The target is a DUF1499 domain-containing protein from Cetobacterium.

Target sequence: MKRKLIIIFICYFSILLGEGSDKIMLKECPSTPNCVSSEAKDTKHYIKPISIDDKEGNVKEKLIKVIEKFQGKILEDKGNFLKVAFYSKFFGFEDIADFEIEPEKNVINIRSAAQTGWYDFGVNRKRMEKIREELK

Starting binder: NPMIVSLMHAIDVAAEDLSKEGKHKEAQEILEELDKLAKKFAKASEDELDDILDQLKKLYDAAESA

Modelled complex:
């Protein structure tokens, strides 16, 4: 009886706080300098989240159109989360970008990483900045 | 050598950017040299890797400044 009451209280408390229960925390960057994340705490990996204006409620549709313009392949589409692959044209090197749309905070949290090598020469950062610009 | 792979990736992307900017001759020249270095890398002994790495660094600089 006490155990059931504790479980109900925890669930009720979480509902009352109005936590964004569907937020997906982005995977941490590895230690290698070929990853950027808006959730990174260190300067080397940090990139600003993308600011958005979701007045029309169409930010996900706009993001998908921009991803397609950059020839991204959507690997996962789960609510406010997109996982996207980008392939280099000549050798086919893969970069993975994760996008978590948080409409209530007017941001898209991002992570982008090379899947090969140790240093990406800013490729992942440059691509995310180009996407940011295109979404303006 | 993971730096060699990293440079090949970065040069590939830089050449694509040149092509999107309409700089097709520059993009083609970068990709032709990249292809030569990639073939050289595939056949390389360990003592040749530093020279290949240095040539890739120069090619990257050329691609970024084109």
């Amino acid at each position: 009886m006490k155990r059931k009451l504790i479980i109900i209280f925890i669930c009720y408390f979480s509902i009352l706080l109005g936590e964004g229960s569907d937020k997906i925390m982005l995977k941490e960057c590895p230690s290698t300098p070929n990853c950027v994340s808006s959730e990174a705490k260190d300067t080397k990996h940090y990139i600003k989240p993308i600011s958005i204006d979701d007045k029309e409620g169409n930010v996900k549709e706009k993001l998908i159109k921009v991803i397609e313009k950059f020839q991204g392949k959507i690997l996962e589409d789960k609510g406010n989360f997109l996982k996207v692959a980008f392939y280099s044209k000549f050798f086919g090197f893969e970069d993975i970008a994760d996008f978590e749309i948080e409409p209530e905070k007017n941001v898209i949290n991002i992570r982008s990483a090379a899947q090969t090598g140790w240093y990406d020469f800013g490729v992942n950062r440059k691509r995310m900045e180009k996407i940011r610009e295109e979404l303006k | 050598n993971p730096m060699i792979v990293s440079l090949m990736h970065a040069i590939d992307v830089a050449a694509e950017d040149l092509s999107k900017e309409g700089k097709h001759k520059e993009a083609q020249e970068i990709l032709e040299e990249l292809d030569k270095l990639a073939k050289k890398f595939a056949k390389a002994s360990e003592d040749e890797l530093d020279d290949i790495l240095d040539q890739l660094k120069k090619l990257y600089d050329a691609a970024e400044s084109a």

Every structure and every effect on binding described here is a model's prediction, not a measurement.

What happens when the starting binder takes P2E, A38F and E64R, one mutation in each helix?

Prediction: By the model, this candidate is about as likely to bind as the start, which remains the incumbent. It sits differently on the target. Binder position 2 trades contact with target W118 for a salt bridge to K89, position 38 moves from target F91 to F121, and position 64 loses its salt bridge to target K126. The gains and losses may roughly cancel.

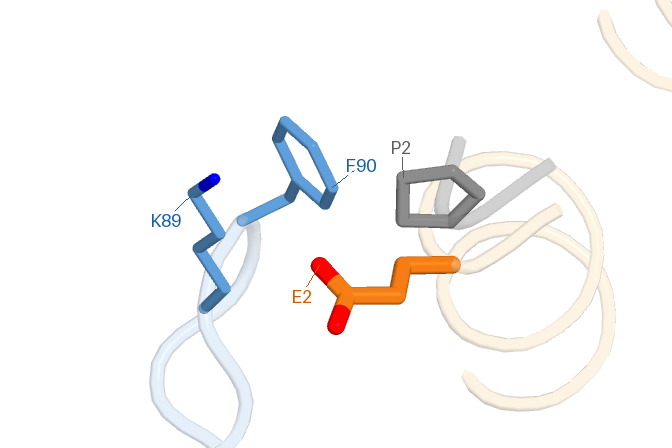
P2E near target K89 and F90, with the old binder laid onto the new pose, the old side chain gray, the new one orange and target residues blue. Each close-up shows one of several predicted models, with close polar atoms joined by dashes; the description keeps to bonds found in a majority of the models.

How does the binder fare with H9W, D12N and E64W?

Prediction: It is far less likely to bind, and the model cannot place it reliably. In the incumbent, H9 hydrogen-bonds to target D95, while D12 bonds to target S88 and the backbone of the K89–F91 loop. A carboxylate suits backbone NH groups, so neutral asparagine may hold that loop less well, and tryptophan may be too large to replace histidine.

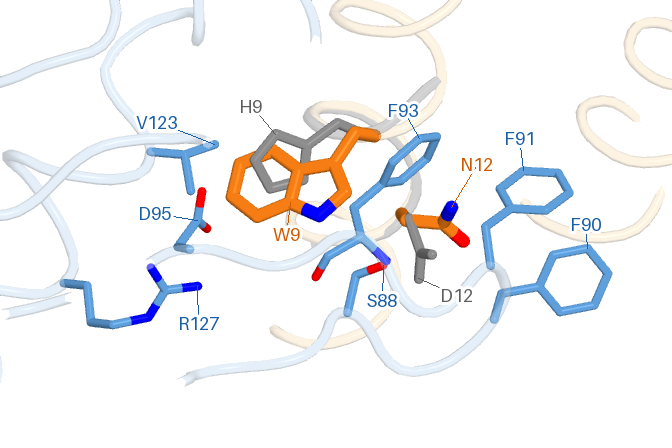
D12N and H9W laid onto the earlier pose, near target S88, F90, F91, F93 and D95.

What about H9S, with A38N in helix 2 and Y60L in helix 3?

Prediction: Binding becomes much less likely, with no dependable pose. Serine is probably too short to reach target D95 and cover F93 and V123 as binder H9 does. Asparagine also brings a polar group to where binder A38 meets target F91, and leucine replaces a ring lying against target F121.

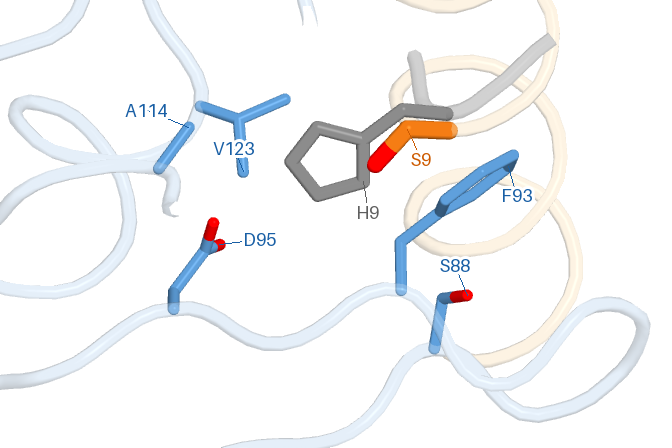
H9S with target S88, F93, D95 and V123.

Suppose helix 1 carries P2F, S6H and A10R. What follows?

Prediction: The model finds this candidate far less likely to bind and leaves its position uncertain. The incumbent's S6 hydrogen-bonds to the backbone of target W118 and Y119, and its A10 rests on target F121. These small residues may let the helix approach the loop more closely than histidine and arginine allow.

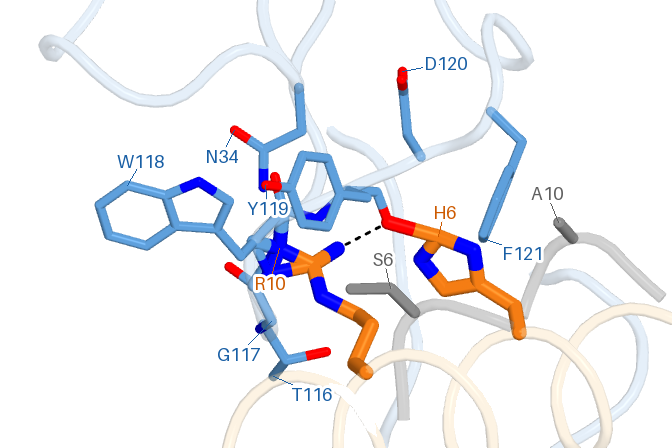
S6H and A10R beside target W118, Y119, D120 and F121.

Where do H9R, A10L and V13W, all in the middle of helix 1, lead?

Prediction: The modelled likelihood of binding drops steeply. The original residues lie against target F93, F121 and V123, and every replacement is larger. Arginine could in principle pair with target D95, but no trustworthy pose shows it doing so, and crowding is a plausible cause of the loss.

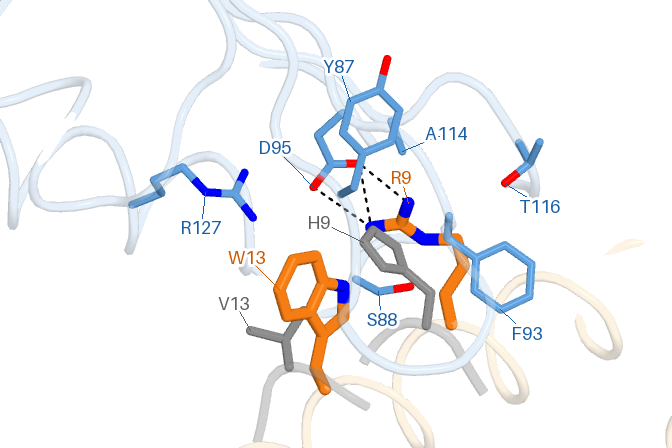
H9R and V13W near target Y87, F93, D95 and R127.

What is the effect of M3S, L7V and D12E?

Prediction: This candidate is much less likely to bind, by the model, and finds no clear placement. Shortening binder M3 and L7 probably removes hydrophobic cover from target F121. Glutamate keeps the charge of binder D12, but its extra carbon may carry the carboxylate out of register with the target loop.

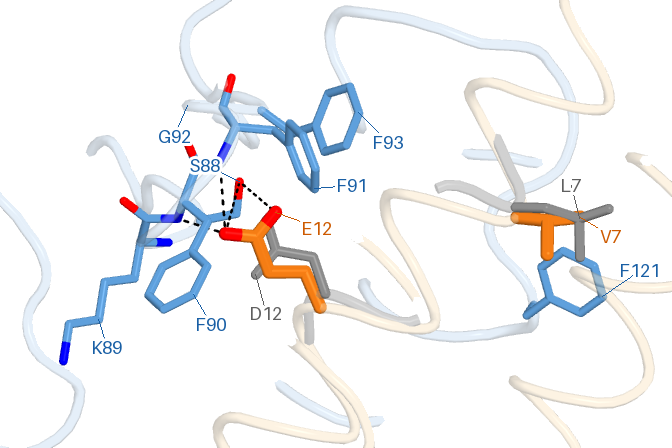
D12E and L7V with target S88, K89, F90, F91 and F121.

How does the model judge S6T, D12S and A38E?

Prediction: Far less likely to bind, with a pose too uncertain to interpret. Serine is unlikely to reproduce the hydrogen-bond network of binder D12, and glutamate puts a charge where binder A38 touches target F91. Threonine retains the hydroxyl at position 6, though its own effect cannot be separated out.

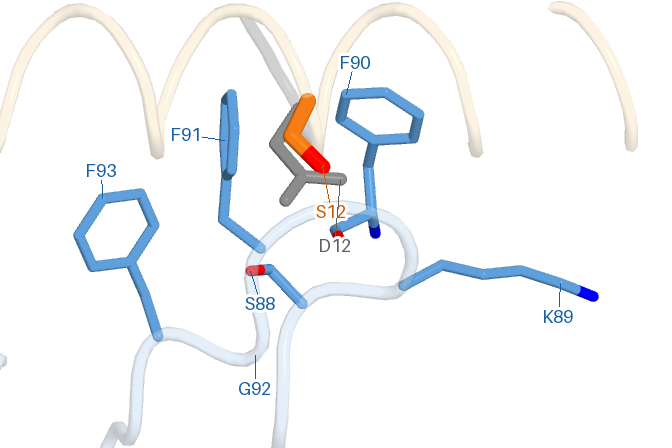
D12S laid onto the earlier pose, beside target residues S88 through F93.

What comes of combining A10W, V13R and E64W?

Prediction: The candidate is less likely to bind, and the model settles on no pose. Compact contacts with target F121 and V123 would have to accommodate bulky side chains, which may push helix 1 away. In helix 3, tryptophan cannot maintain the salt bridge to target K126.

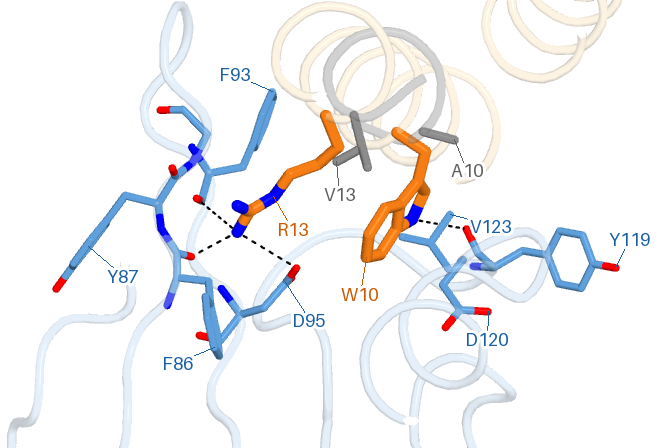
V13R and A10W near target Y87, F93, Y119 and V123.

And if the mutations are L7R, A10V and E64R?

Prediction: Binding is less likely, by the model, and the new contacts are unresolved. Binder L7 and A10 both touch target F121, a ring that probably prefers leucine to a charged neighbour. E64R also turns an attraction to target K126 into a possible repulsion, although the first candidate carries it, in another pose, at no net cost.

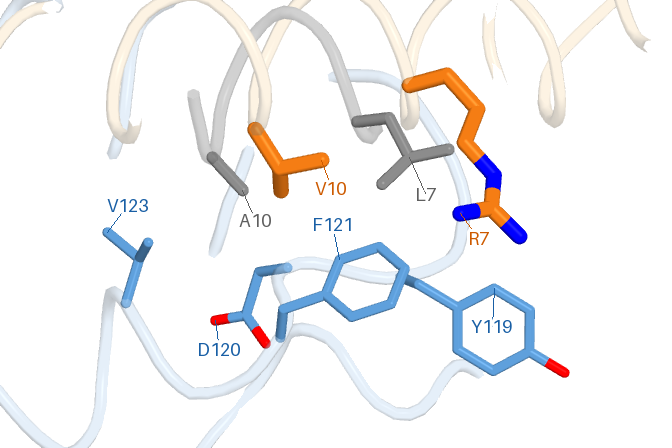
A10V and L7R beside target Y119, D120, F121 and V123.

What do L7V and A10N do alongside L34Y in helix 2?

Prediction: Together they make binding far less likely, and no reliable complex emerges. All three alter nonpolar contacts, the first two with target F121 and the third with target F91. Valine has less reach than leucine, while asparagine and tyrosine add polar groups that may be costly to bury.

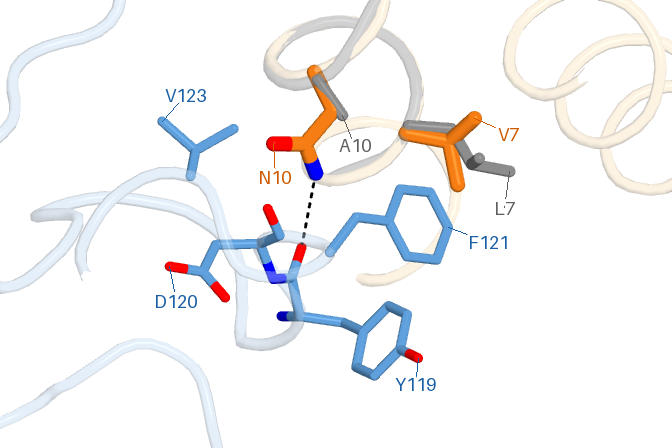
A10N and L7V with target Y119, D120, F121 and V123.

How does a candidate with D12L, L31M and Y60N compare with the incumbent?

Prediction: The model rates it much less likely to bind and cannot say where it sits. Leucine resembles aspartate in shape, but its side chain cannot hydrogen-bond to target S88 or the adjoining backbone. Altered packing of binder position 31 on target F90, and of position 60 on target F121, may also contribute.

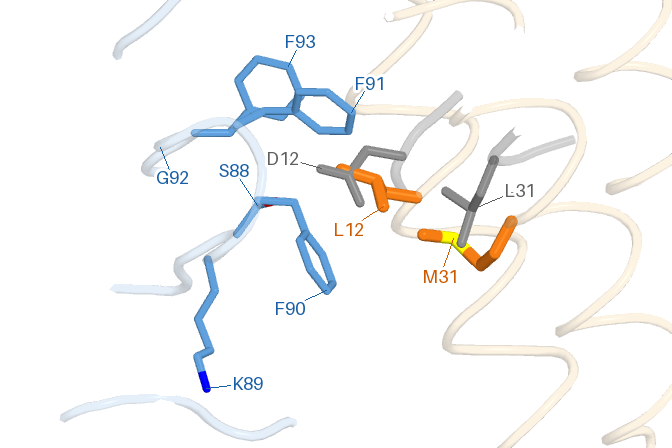
D12L and L31M near target S88, K89, F90 and F91.

What if D12L comes with P2V and A10L instead?

Prediction: Again the binder is far less likely to bind, with no convincing pose. It gives up the hydrogen bonds of D12, enlarges the residue facing target F121 and swaps the proline that touches target W118. The recurring losses suggest that binder D12 and A10 matter, though neither is changed alone.

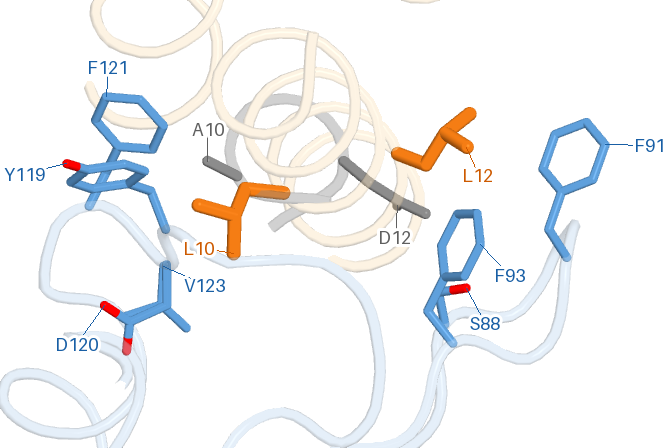
D12L and A10L with target S88, F91, F93, F121 and V123.

Which way do P2H, L7Y and E16L move the design?

Prediction: It becomes less likely to bind, by the model, and its placement is doubtful. Binder E16 lies against target K89, so leucine removes a negative charge from beside a lysine. Tyrosine may also fit against target F121 less neatly than binder L7 does.

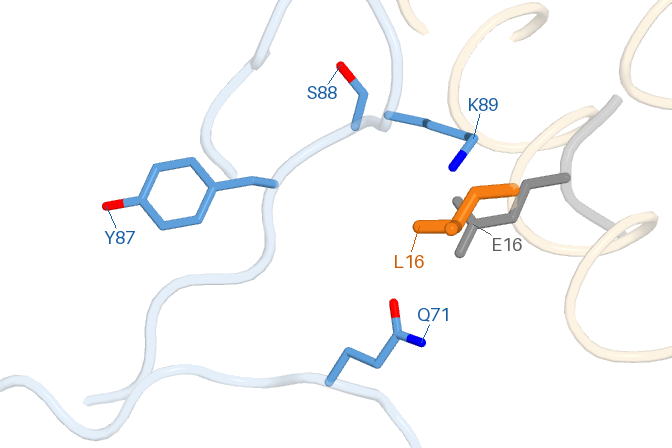
E16L near target Q71, Y87, S88 and K89.

What is the result of P2K, H9I and A10T?

Prediction: The computed chance of binding falls sharply, leaving no firm pose to inspect. Isoleucine could still offer a nonpolar surface to target F93, but it cannot replace the hydrogen bond from binder H9 to target D95. Threonine adds a branch and a hydroxyl beside target F121, where room may be scarce.

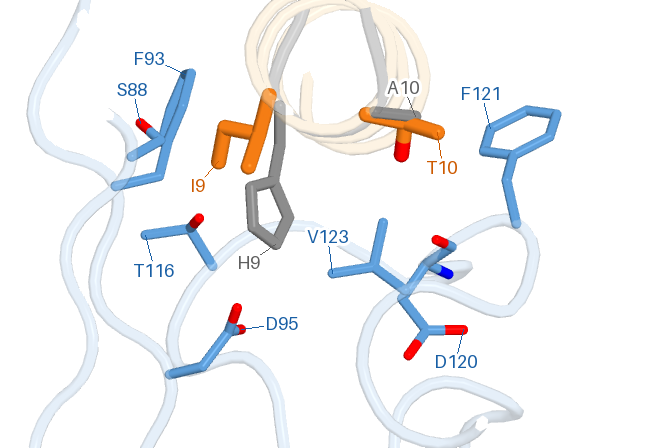
H9I and A10T laid onto the earlier pose, near target F93, D95, F121 and V123.

How do P2E, H9R and E16D work out together?

Prediction: This candidate is less likely to bind, and the model is unsure of its orientation. E16D preserves the charge near target K89, and P2E has already appeared in a candidate that held level. Suspicion therefore falls on H9R, whose long side chain may fail to fit between target F93 and D95.

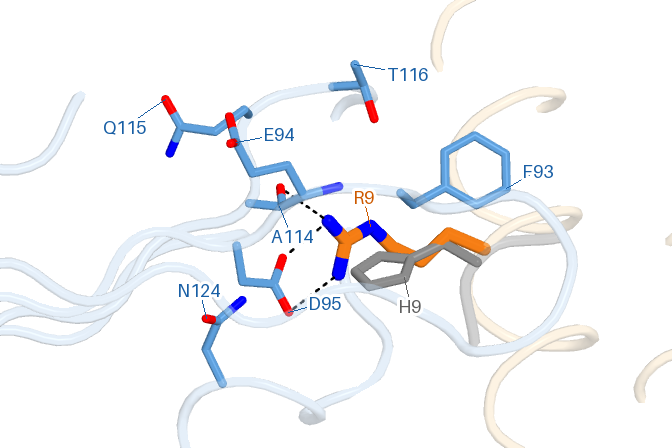
H9R with target F93, D95, A114 and T116.

What does the model make of S6D, M8L and E16D?

Prediction: The candidate is far more likely to bind and becomes the incumbent, carrying all three mutations forward. Binder D6 keeps the hydrogen bonds to the backbone of target W118 and Y119, and now touches G117 and F121 as well as Y119. Binder L8 still lies on target F91 and F93, and D16 on target K89, while H9 loses touch with target V123. A carboxylate may grip the loop backbone better than a hydroxyl, which makes S6D an appealing explanation, but any of the three could contribute.

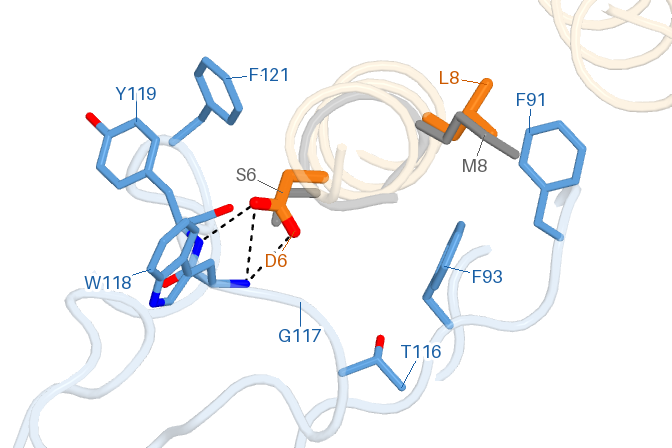
S6D and M8L with target F91, F93, G117, W118, Y119 and F121.

Starting from this incumbent, what do K20R, A38F and Y60L bring?

Prediction: Binding is more likely still, by the model, and this candidate takes over with all three mutations. Where binder K20 only grazes target Q71, R20 rests against target K69 and F70, despite the nearby positive charge of target K130. Binder F38 offers target F91 a ring in place of a methyl group, and L60 keeps the contact with target F121. Elsewhere, binder H9 regains target V123, and D16 takes over from D12 in bonding to the backbone of target K89. Broader packing may account for the gain, though no single mutation can claim it.

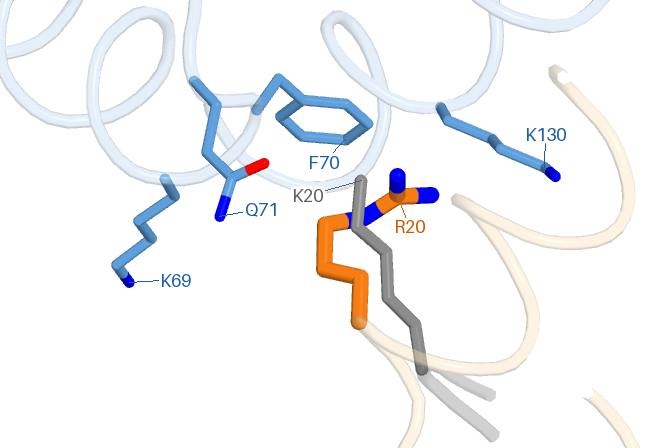
K20R near target K69, F70, Q71 and K130.

What happens when L7F, A10L and F38L are then introduced?

Prediction: The design is much less likely to bind than the incumbent, and its pose becomes unreliable. All three positions stay hydrophobic, so shape is the likelier problem. Binder positions 7 and 10 both grow beside target F121 and may crowd it, while position 38 loses the ring that meets target F91.

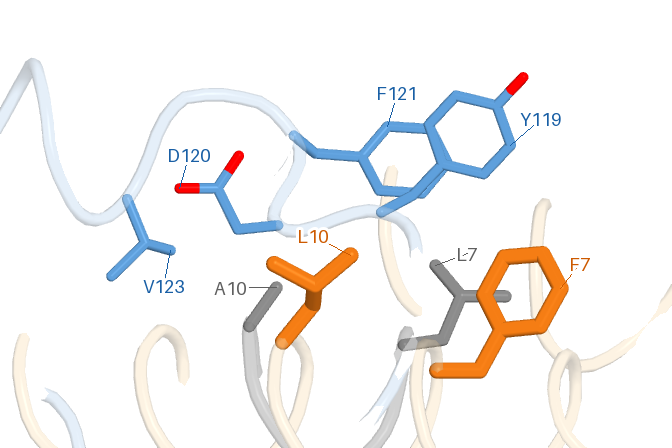
A10L and L7F beside target Y119, D120, F121 and V123.

How does the incumbent respond to D6S, D12K and R20K?

Prediction: It becomes far less likely to bind, by the model, with no credible placement. Positions 6 and 20 return to their starting residues, which may undo earlier gains. D12K reverses the charge facing the backbone of target F90 and F91, and lysine's side chain cannot accept hydrogen bonds as aspartate does.

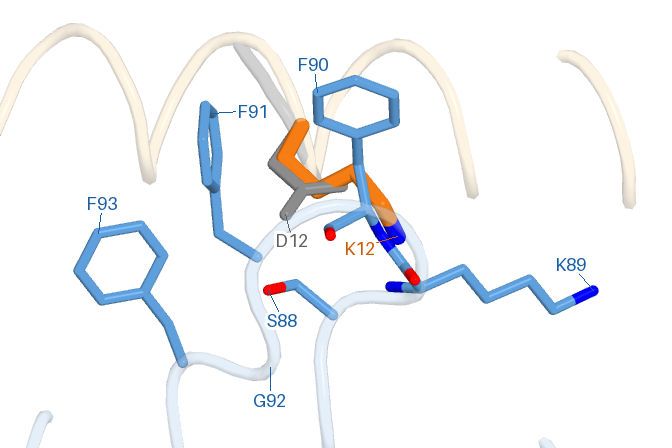
D12K laid onto the earlier pose, beside target residues S88 through F93.

The best design overall carries S6D, M8L, E16D, K20R, A38F and Y60L. The model places it confidently and finds it far more likely to bind than the start.

Final binder: NPMIVDLLHAIDVAADDLSREGKHKEAQEILEELDKLFKKFAKASEDELDDILDQLKKLLDAAESA

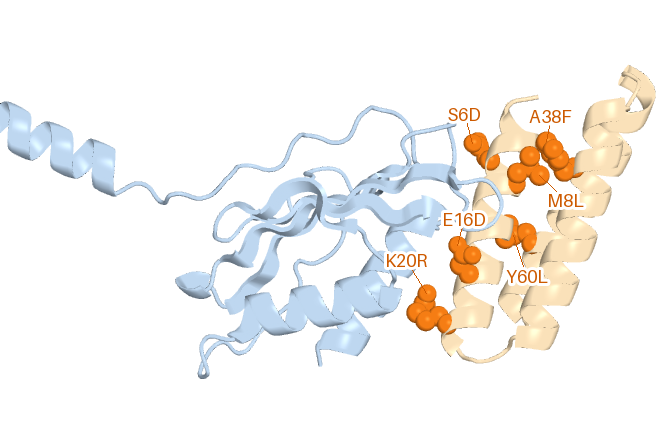
The whole final complex, with the target pale blue, the binder pale orange and side chains that differ from the start as orange spheres.

The predictions favor a binder whose first helix holds two target loops through short acidic side chains: D6 at the backbone of target W118 and Y119, and D12 and D16 along target S88 to F91. Between them, binder H9 both packs against target F93 and hydrogen-bonds to D95.

Around these polar anchors, they favor nonpolar cover for the target's aromatic rings. Binder M3, L7, A10 and L60 surround target F121, while binder V5, L8, L31, L34 and F38 meet target F90, F91 and F93. At the edges, binder D17 and E64 pair with target K130 and K126, and binder R20 reaches target K69 and F70.

The changes to avoid, by the model, are replacing binder D12, H9 or L7 and enlarging A10, since every candidate that does so is less likely to bind, even with substitutions as mild as D12E or D12N. Because the mutations always come in groups, these preferences are inferred from patterns across candidates.